# Fitting a nanobody to a PHP domain-containing protein

The surface in question mixes two kinds of chemistry. Acidic side chains, which are costly to strip of water, lie close to hydrophobic ones that gain from being covered, and a binder has to accommodate both. The target is a PHP domain-containing protein from Chloroflexota, possibly a single domain of it, and the binder is a nanobody of 124 residues. All structures and effects on binding here are a prediction model's best guesses, and none has been measured.

Target sequence: MPYLEFHIHTKAGSADSSITVDQLGEAAAAQGTHGLVIAEHFRVWTDWERDGFEARWGVRVYPAVEVTTNRGHIIVIGAEPAEKLPGTVEELLPYASSRGHRTIWAHPFRHYFDSIHGSQRPPFEAGLSPEELAQDPMLARADAIEAVNAICTDRENQLAAAVGALLGKPLTLGSDAHELDHVGAQRMEVLALPADIRELGDLLGELRGAAAGPAR

Starting nanobody: QVQLVESGGGLVQAGDSLRLACAASGITLSDYAVGWFRQAPGKEREYIARILSGSGAIYYADSVKGRYTISRDNAKNTAYLQMNSLKPEDTANYYCAAARLIFTNNNTILLYYWGQGTQVTVSS

In silico complex, binder last:
């Protein structure tokens, strides 16, 4: 069965990543990863970059972008390389929907249980229950919730999974890779590798957080 | 006990049609993505078609586009593969698979089941 890895940053579009494109391709091929969702901070890979990577490494690329907003990070799948994206969730989520883009609310509860000092503005009010957090109208507008992020604590991930389940939203995993040794931290096994962005978008709808029984 | 049982294979001539069935027991097939795969002698298993559980979106490999149709009958808990305009190179053992993702704690697992396969032989 093919493996997908979501939420990867490289030096080609993320200033805080130390991963070169060639290092990513070599690592993904060696690990047996078949598809990568590349979520750079400030650009979307071009078709030429995607096609070159796929040809060299035999690893499919799904270009995306992780937008920094007023309420945390939103991964937008399907945006074009030159497309300008709104910087607030109130504008970005309706905008993405109107364009047929898919959205993932990345690590929504990262640092939620930390003390907050100074002028930082948290994405969500502290001290809320999962049921209260699930009433947030902007969370409801995202297409999916990143329920497992490799850089988050177990408590932060469990909160994301609980809120996503209460919302009935698809759930994703994310490596949030910024260093080479982060690559492969969170991979998703799938029945068949999506051929393109459209098929990936339909696959996201299948990732519901249903409790089906014990893992095998 | 979960079982997927393929049927409808056989020997046919080039240009003929066949309909394969994948009857499921022990699961509700509409909760699963269903895929059809084939393995010709001396080759690796090839993905050919799938239907997603939620959206019902249907996808085909390029090698069979326009000739094959996947469908699902939820009342019969059965998926189908209609194969038209068969060619000698379509000769293979055909398998269905049913899969869904399960989230456990901080991990995901693909829960999947395979059928035993049904042989399709296309003579010239």
């Amino acid at each position: 069965m093919p493996y997908l890895e979501f939420h990867i940053h490289t030096k080609a579009g993320s200033a805080d990543s130390s991963i070169t494109v060639d290092q990513l391709g070599e690592a993904a091929a060696a690990q047996g990863t078949h598809g990568l969702v590349i979520a750079e901070h400030f650009r979307v890979w071009t078709d030429w970059e995607r096609d070159g990577f796929e040809a060299r490494w035999g690893v499919r690329v799904y270009p995306a972008v992780e937008v920094t907003t007023n309420r945390g990070h939103i991964i937008v799948i399907g945006a074009e390389p030159a497309e300008k994206l709104p910087g607030t969730v109130e504008e970005l989520l309706p905008y993405a929907s109107s364009r047929g883009h898919r959205t993932i609310w990345a690590h929504p509860f990262r640092h939620y249980f930390d003390s907050i000092h100074g002028s930082q503005r948290p994405p969500f009010e502290a001290g809320l229950s999962p049921e209260e957090l699930a009433q947030d109208p902007m969370l409801a507008r995202a297409d999916a919730i990143e329920a497992v992020n490799a850089i988050c604590t177990d408590r932060e991930n469990q909160l994301a999974a609980a809120v996503g389940a209460l919302l009935g939203k698809p759930l994703t995993l994310g490596s949030d890779a910024h260093e080479l040794d982060h690559v492969g931290a969170q991979r998703m096994e799938v029945l068949a590798l999506p051929a393109d962005i459209r098929e990936l978008g339909d696959l996201l709808g299948e990732l519901r957080g249903a409790a089906a029984g014990p893992a095998r | 006990q979960v079982q997927l049982v393929e049927s409808g294979g056989g020997l046919v001539q080039a240009g003929d049609s066949l309909r394969l069935a994948c009857a499921a027991s022990g699961i509700t097939l509409s909760d699963y993505a269903v895929g059809w795969f084939r393995q010709a002698p001396g080759k690796e298993r090839e993905y050919i078609a799938r239907i997603l559980s939620g959206s019902g979106a249907i996808y085909y490999a390029d090698s069979v586009k326009g000739r094959y149709t996947i469908s699902r009958d939820n009342a019969k808990n059965t998926a189908y593969l209609q194969m038209n305009s068969l060619k000698p190179e379509d000769t293979a053992n055909y398998y269905c698979a049913a899969a869904r993702l399960i989230f456990t704690n901080n991990n995901t697992i693909l829960l999947y089941y395979w059928g035993q396969g049904t042989q399709v032989t296309v003579s010239s």

Residues are numbered sequentially along each chain, without an antibody numbering scheme. Mutations are always in the nanobody, and each candidate is compared with the parent sequence, meaning the best design up to that point.

In the starting model, CDR2 faces a target helix carrying Glu199, Asp202 and Glu206. CDR3 spreads over the target's Leu171, Leu173, Leu207 and the stretch from Met188 to Leu191, while framework residues touch the target's Met1, Leu191 and Ala192.

## Tyr59Phe

It seems that Tyr59Phe, placed in the parent sequence, is highly unfavorable to predicted binding. Tyr59, in CDR2, lies against the target's Glu199 and Asp202 and hydrogen bonds to Asp202. Phenylalanine keeps the packing but cannot make the bond, and a new contact between the binder's Phe103 and the target's Thr172 does not compensate. Only a hydroxyl has been removed, so the likely cost is a carboxylate left covered without its partner. Tyrosine stays.

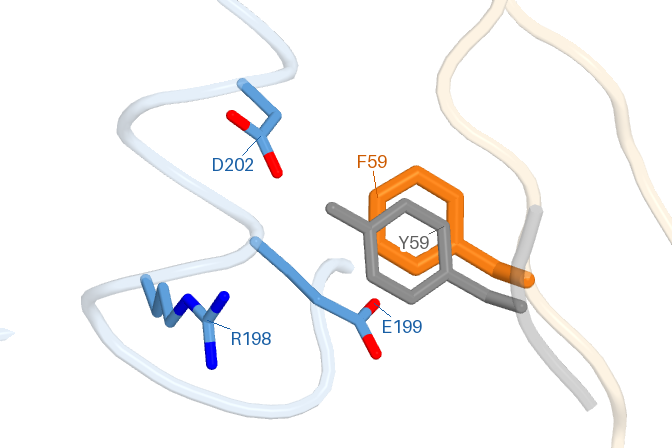
Tyr59Phe beside the target's Arg198, Glu199 and Asp202, with the old side chain in gray, the new one in orange and target residues in blue. Only one of the repeated predictions is pictured each time, with dashes for its possible hydrogen bonds; only those that persist from model to model count as bonds in the text.

## Val34Ile

The Val34Ile variant is predicted to bind about as tightly as the parent sequence. Val34, in CDR1, only grazes the target's Leu191, and isoleucine does the same. The extra carbon apparently finds nothing more to cover, and the mutation is not kept.

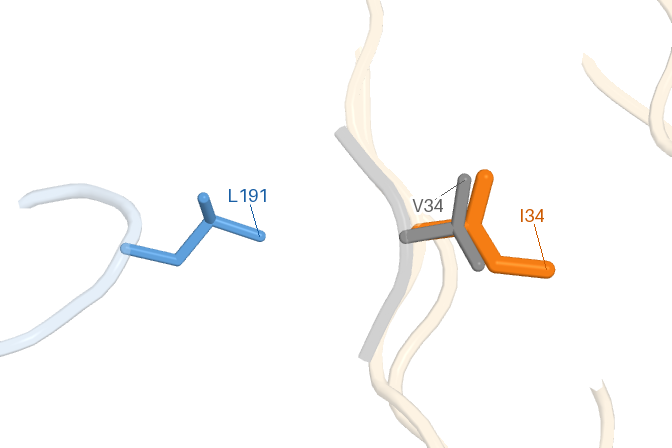
Val34Ile and the target's Leu191.

## Tyr59Thr and Ile109Met

For Tyr59Thr with Ile109Met, the prediction is strongly unfavorable. The model can no longer place the nanobody with confidence, so there are no new contacts to read. Threonine has a hydroxyl but is probably too short to reach the target's Asp202 as tyrosine does. Ile109, in CDR3, has no consistent target contact to lose, although a contribution from methionine cannot be excluded. Both mutations are dropped.

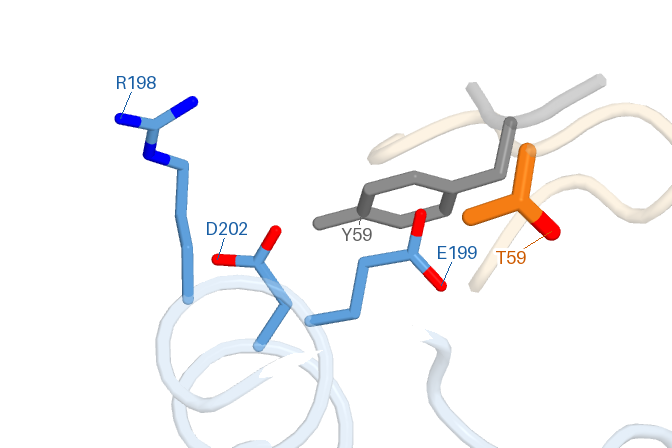
Tyr59Thr with the target's Arg198, Glu199 and Asp202.

## Val34Leu and Arg100Asp

As a variant of the parent sequence, Val34Leu with Arg100Asp is expected to be a much weaker binder. No reliable binding mode emerges. In the parent, Val34 merely brushes the target's Leu191 and Arg100, in CDR3, brushes its Ala210, so lost contacts do not explain the result. Reversing a charge near an acidic surface could matter, as could a disturbance of the binder's own loops, but the two mutations cannot be separated. Neither is retained.

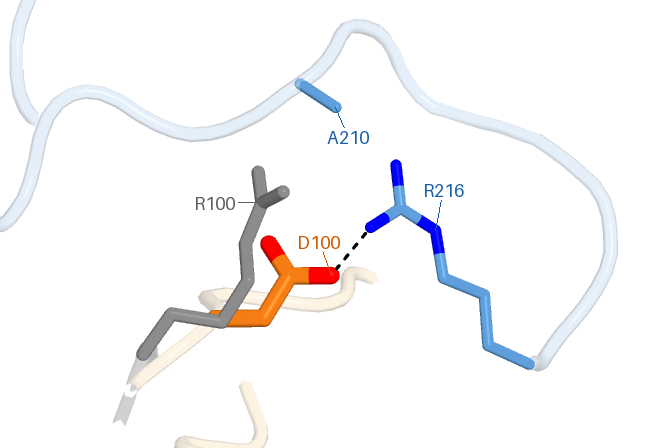
Arg100Asp with the target's Ala210 and Arg216.

## Arg50Tyr

The computed effect of Arg50Tyr on binding is detrimental. Arg50, in CDR2, forms a salt bridge with the target's Glu199, rests on Ala192 and hydrogen bonds to that alanine's backbone. Tyrosine still rests on Ala192 and offers Glu199 a neutral hydrogen bond, but the charge pairing and backbone bond disappear. The binder's Leu101 also loses the target's Met188. A guanidinium group can serve a carboxylate and a carbonyl at once, which probably explains why arginine suits this spot, and it remains.

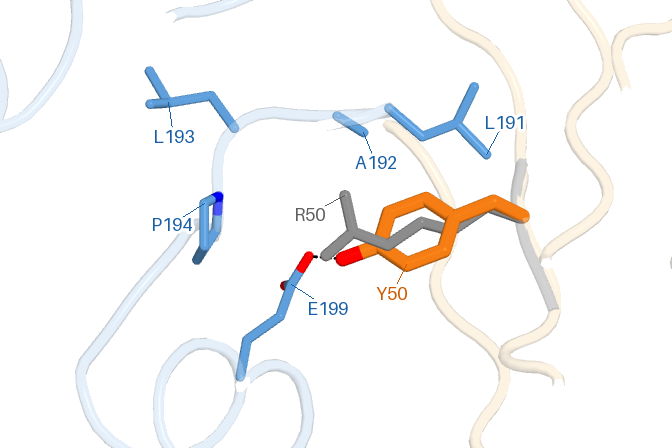
Arg50Tyr near the target's Leu191, Ala192, Leu193, Pro194 and Glu199.

## Tyr59Arg and Tyr112Trp

Following Tyr59Arg and Tyr112Trp, the nanobody is predicted to bind far more weakly. Arginine might look a natural partner for the target's Glu199 and Asp202, but it gives up the flat ring and fixed hydroxyl position of Tyr59. Tryptophan adds bulk where Tyr112, in CDR3, touches the target's Met1. The modelled complex is too uncertain to show which change matters, and the parent is unchanged.

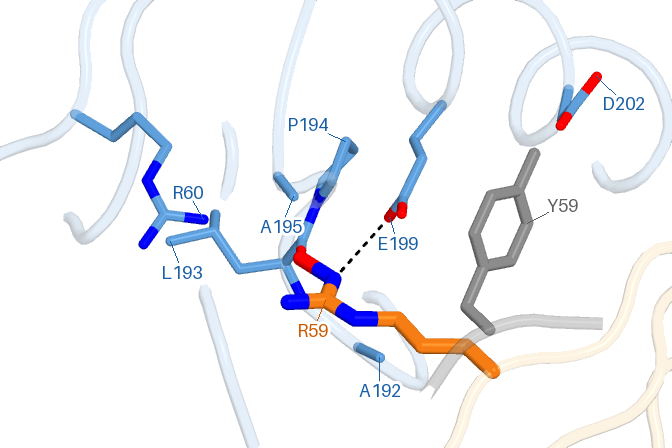
Tyr59Arg with the target's Arg60, Ala192 to Ala195, Glu199 and Asp202.

## Tyr59His and Leu110Glu

It appears that Tyr59His with Leu110Glu is very unfavorable to modelled binding, and again no dependable placement is found. Histidine can donate a hydrogen bond, but has less reach toward the target's Asp202 than tyrosine. Leu110, in CDR3, covers the target's Met1, Glu189 and Val190, so glutamate would put a negative charge beside both an acid and hydrophobic side chains. Either mutation could be responsible, and both are discarded.

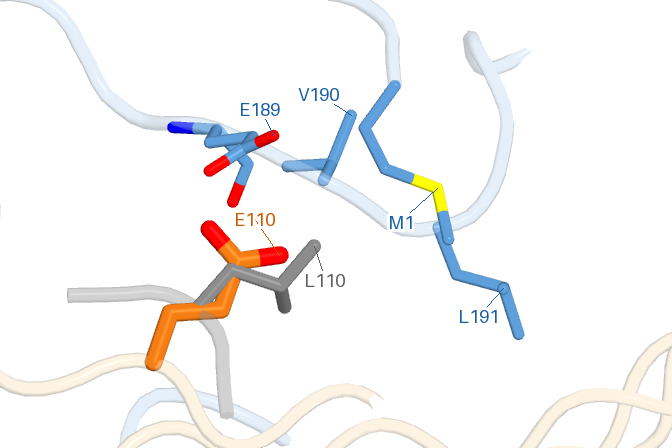
Leu110Glu, with the variant laid onto the parent's pose, beside the target's Met1, Glu189, Val190 and Leu191.

## Tyr59Glu and Tyr112Trp

The variant carrying Tyr59Glu and Tyr112Trp is computed to bind much less tightly than the parent sequence. Its position on the target is unresolved. Glutamate in place of Tyr59 would face the target's Glu199 and Asp202, where repulsion is likely. Tryptophan again replaces the tyrosine on the target's Met1, but each time it accompanies the loss of Tyr59, so its own effect is unknown. The parent stands.

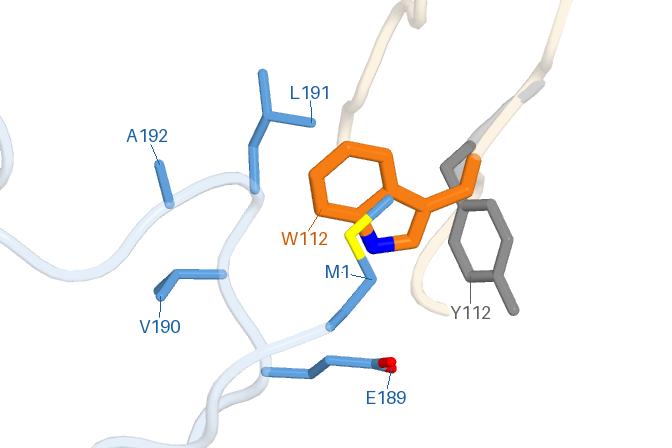
Tyr112Trp, with the variant superposed on the parent's pose, beside the target's Met1 and Glu189 to Ala192.

## Gly54Ile

For Gly54Ile, the prediction is favorable. Gly54, in CDR2, engages the target only through a hydrogen bond from its backbone to Glu206. Isoleucine preserves that bond and adds packing against the target's Glu206 and Arg208. Elsewhere, the binder's Phe103 gains the target's Ala161, while Leu101 loses Met188. The benefit plausibly comes from having a side chain to meet the helix, and perhaps from a less flexible loop. This candidate becomes the parent sequence.

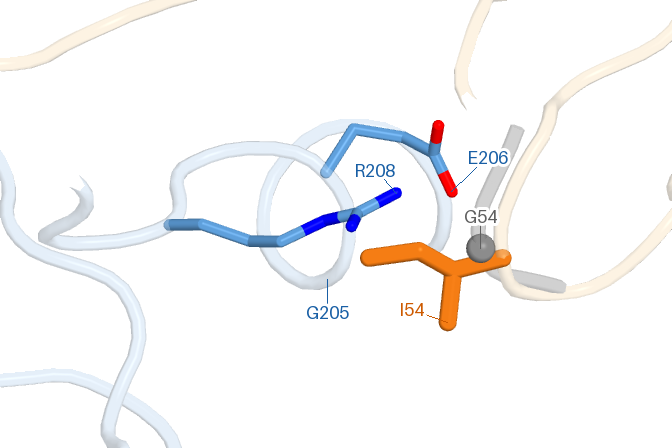
Gly54Ile against the target's Gly205, Glu206 and Arg208.

## Leu101Tyr

As a variant of the new parent sequence, Leu101Tyr is predicted to be a stronger binder. Leu101, in CDR3, contacts just the target's Leu207. Tyrosine extends to Met188, Leu203 and Glu206 as well, hydrogen bonds to the backbone of Glu189, and makes a main-chain bond with the backbone of Ala210. The ring seems to fill a largely hydrophobic space while its hydroxyl finds a partner at the far end. The binder's Thr108 also gains a bond to the target's Leu171 backbone, though Leu110 leaves Met1. Tyr101 is carried forward alongside Ile54.

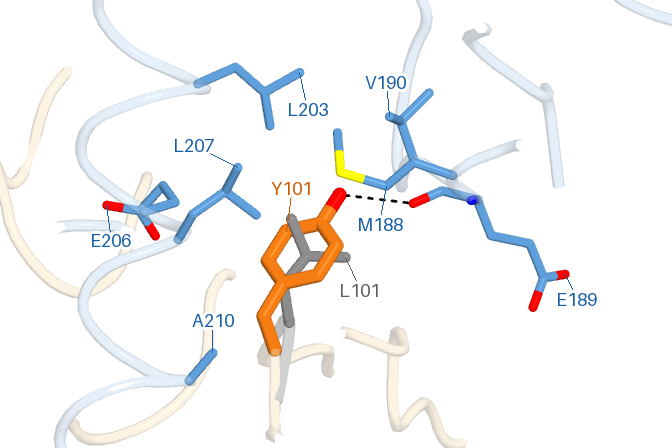
Leu101Tyr among the target's Met188, Glu189, Val190, Leu203, Glu206, Leu207 and Ala210.

## Ser55Tyr and Asn106Glu

The modelled effect of Ser55Tyr with Asn106Glu is severely detrimental. In the parent, the backbone of Ser55 in CDR2 hydrogen bonds to the target's Glu206, whereas tyrosine holds no lasting contact. Asn106, in CDR3, sits loosely by the target's Val148, Asp154, Asn157 and Gln158. Glutamate skims Val148 and Gln186 instead, possibly repelled by Asp154.

The binder's Ile54 trades the target's Arg208 for Gly205, and Thr108 loses its bond to Leu171, although Arg50 regains a bond to Ala192 that had lapsed. Both loops are affected, so neither mutation can be singled out, and neither is kept.

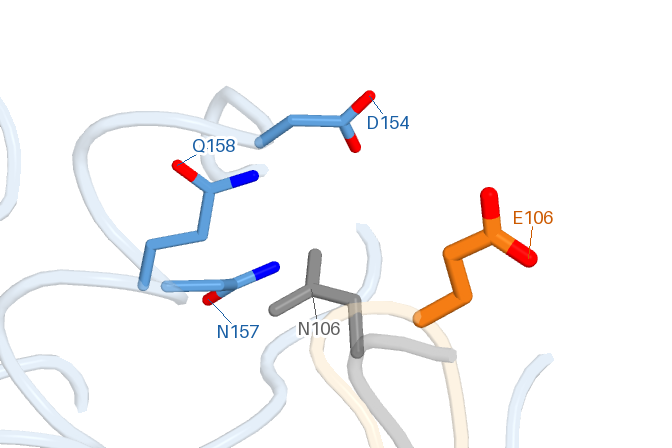
Asn106Glu with the target's Asp154, Asn157 and Gln158.

## Leu52Ile and Tyr59Met

Following Leu52Ile and Tyr59Met, predicted binding is far weaker. Methionine lies on the target's Glu199 and Asp202 without the hydrogen bond, much as phenylalanine does. Leu52, also in CDR2, touches the target's Asp202 and Glu206, but isoleucine keeps only Glu206. The binder's Ser53 and Ile54 lose their hydrogen bonds to that glutamate, suggesting that the loop has shifted. Gains by its Ala33 on Glu206 and Arg50 on Ala192 do not make up the difference, and the candidate is set aside.

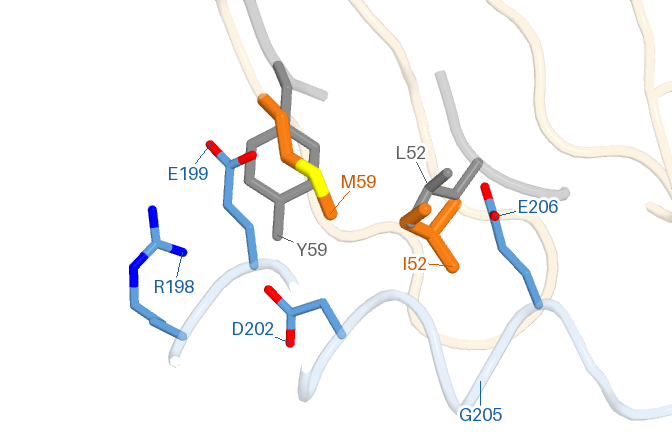
Tyr59Met and Leu52Ile along the target's Arg198, Glu199, Asp202, Gly205 and Glu206.

## Leu52Phe and Thr108Asn

It seems that Leu52Phe with Thr108Asn is favorable to computed binding. Phenylalanine keeps leucine's contacts with the target's Asp202 and Glu206 and adds Glu199 and Leu203, spanning more of the helix. In CDR3, asparagine retains threonine's bond to the target's Leu171 backbone, adds one to the Leu207 backbone and touches Met188. Its longer amide appears well suited to bridging those segments.

In the framework, Phe37 picks up the target's Ala192 and Tyr47 bonds to Glu199, while Arg50 in CDR2 recovers its bond to Ala192. The binder gives up Ser55's bond to Glu206, Tyr101's contact with Leu203 and Trp114's with Met1. The credit belongs to the pair, and both mutations enter the parent sequence.

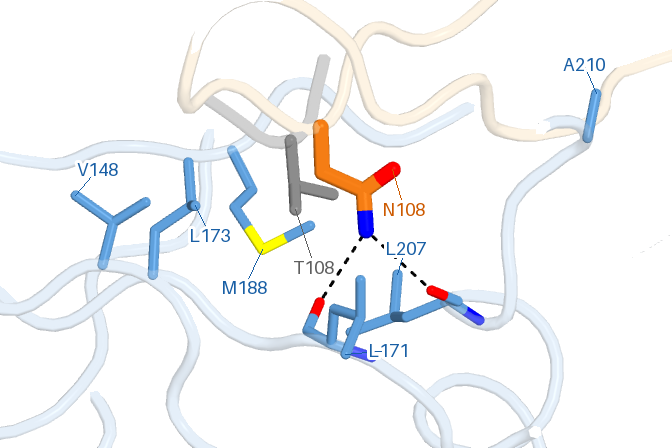
Thr108Asn among the target's Val148, Leu171, Leu173, Met188, Leu207 and Ala210.

## Tyr112Leu

The Tyr112Leu variant is expected to bind about as tightly as the parent sequence. Leucine covers the target's Met1 as tyrosine does, suggesting that an aromatic ring is unnecessary here. The binder's Phe37 loses the target's Ala192, Tyr59 loses Arg198 and Asn108 loses its bond to Leu207, all without evident cost. Tyrosine is retained.

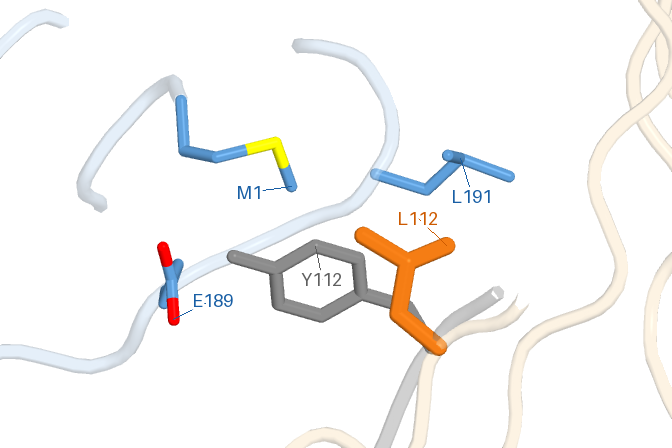
Tyr112Leu beside the target's Met1, Glu189 and Leu191.

## Ile54Asp

For Ile54Asp, the prediction is essentially no effect. Both residues touch the target's Gly205 and bond to Glu206 through their backbone. Aspartate exchanges isoleucine's packing on Glu206 for a salt bridge with the target's Arg208, and the binder's Asn108 again loses its bond to Leu207. Hydrophobic contact and charge pairing appear to be worth about the same here. Ile54 stays.

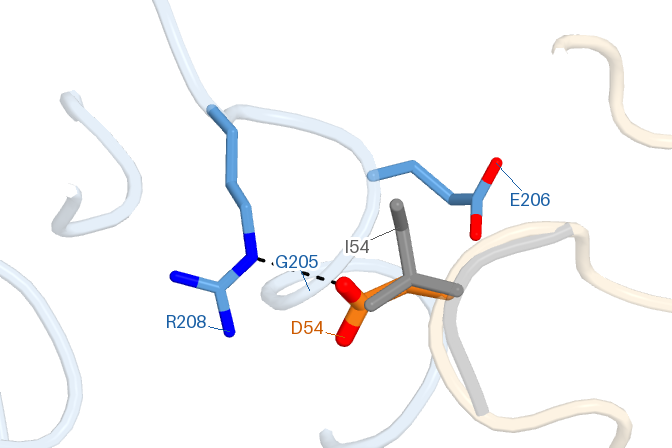
Ile54Asp with the target's Gly205, Glu206 and Arg208.

## The resulting design and what the target wants

The best design carries Leu52Phe, Gly54Ile, Leu101Tyr and Thr108Asn. It is predicted to bind far better than the starting nanobody, with a confidently modelled interface.

Final sequence: QVQLVESGGGLVQAGDSLRLACAASGITLSDYAVGWFRQAPGKEREYIARIFSISGAIYYADSVKGRYTISRDNAKNTAYLQMNSLKPEDTANYYCAAARYIFTNNNNILLYYWGQGTQVTVSS

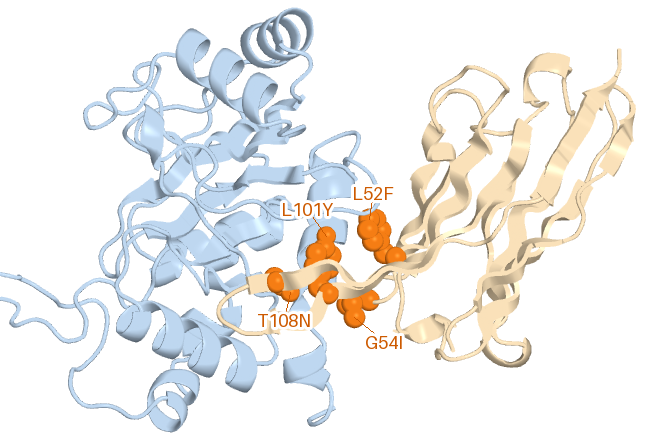
The whole final complex, with the target in pale blue, the binder in pale orange and the side chains that differ from the start as orange spheres.

Along the target's acidic helix, the predictions favor well-placed hydrogen-bond donors in CDR2: Tyr59 for Asp202, Arg50 for Glu199 and the Ala192 backbone, and Ser53 with the backbone of residue 54 for Glu206. Position 54 does better with isoleucine than glycine, and aspartate serves about as well as isoleucine.

On the more hydrophobic part of the site, they favor Tyr101, which covers the target's Met188 and Leu207 while bonding to the Glu189 backbone. Phe52 on the helix and Asn108 between the target's Leu171 and Leu207 are favored as a pair. The binder's Phe37, Phe103 and Leu110 supply further hydrophobic cover, while position 34 accepts valine or isoleucine and position 112 tyrosine or leucine.

Above all, the predictions argue against replacing Tyr59, since every candidate without it fares far worse, even when only the hydroxyl is missing. They also discourage trading Arg50 for tyrosine. Acids at binder positions 100, 106 and 110, and tyrosine at 55, deserve caution, although each appears only alongside another mutation.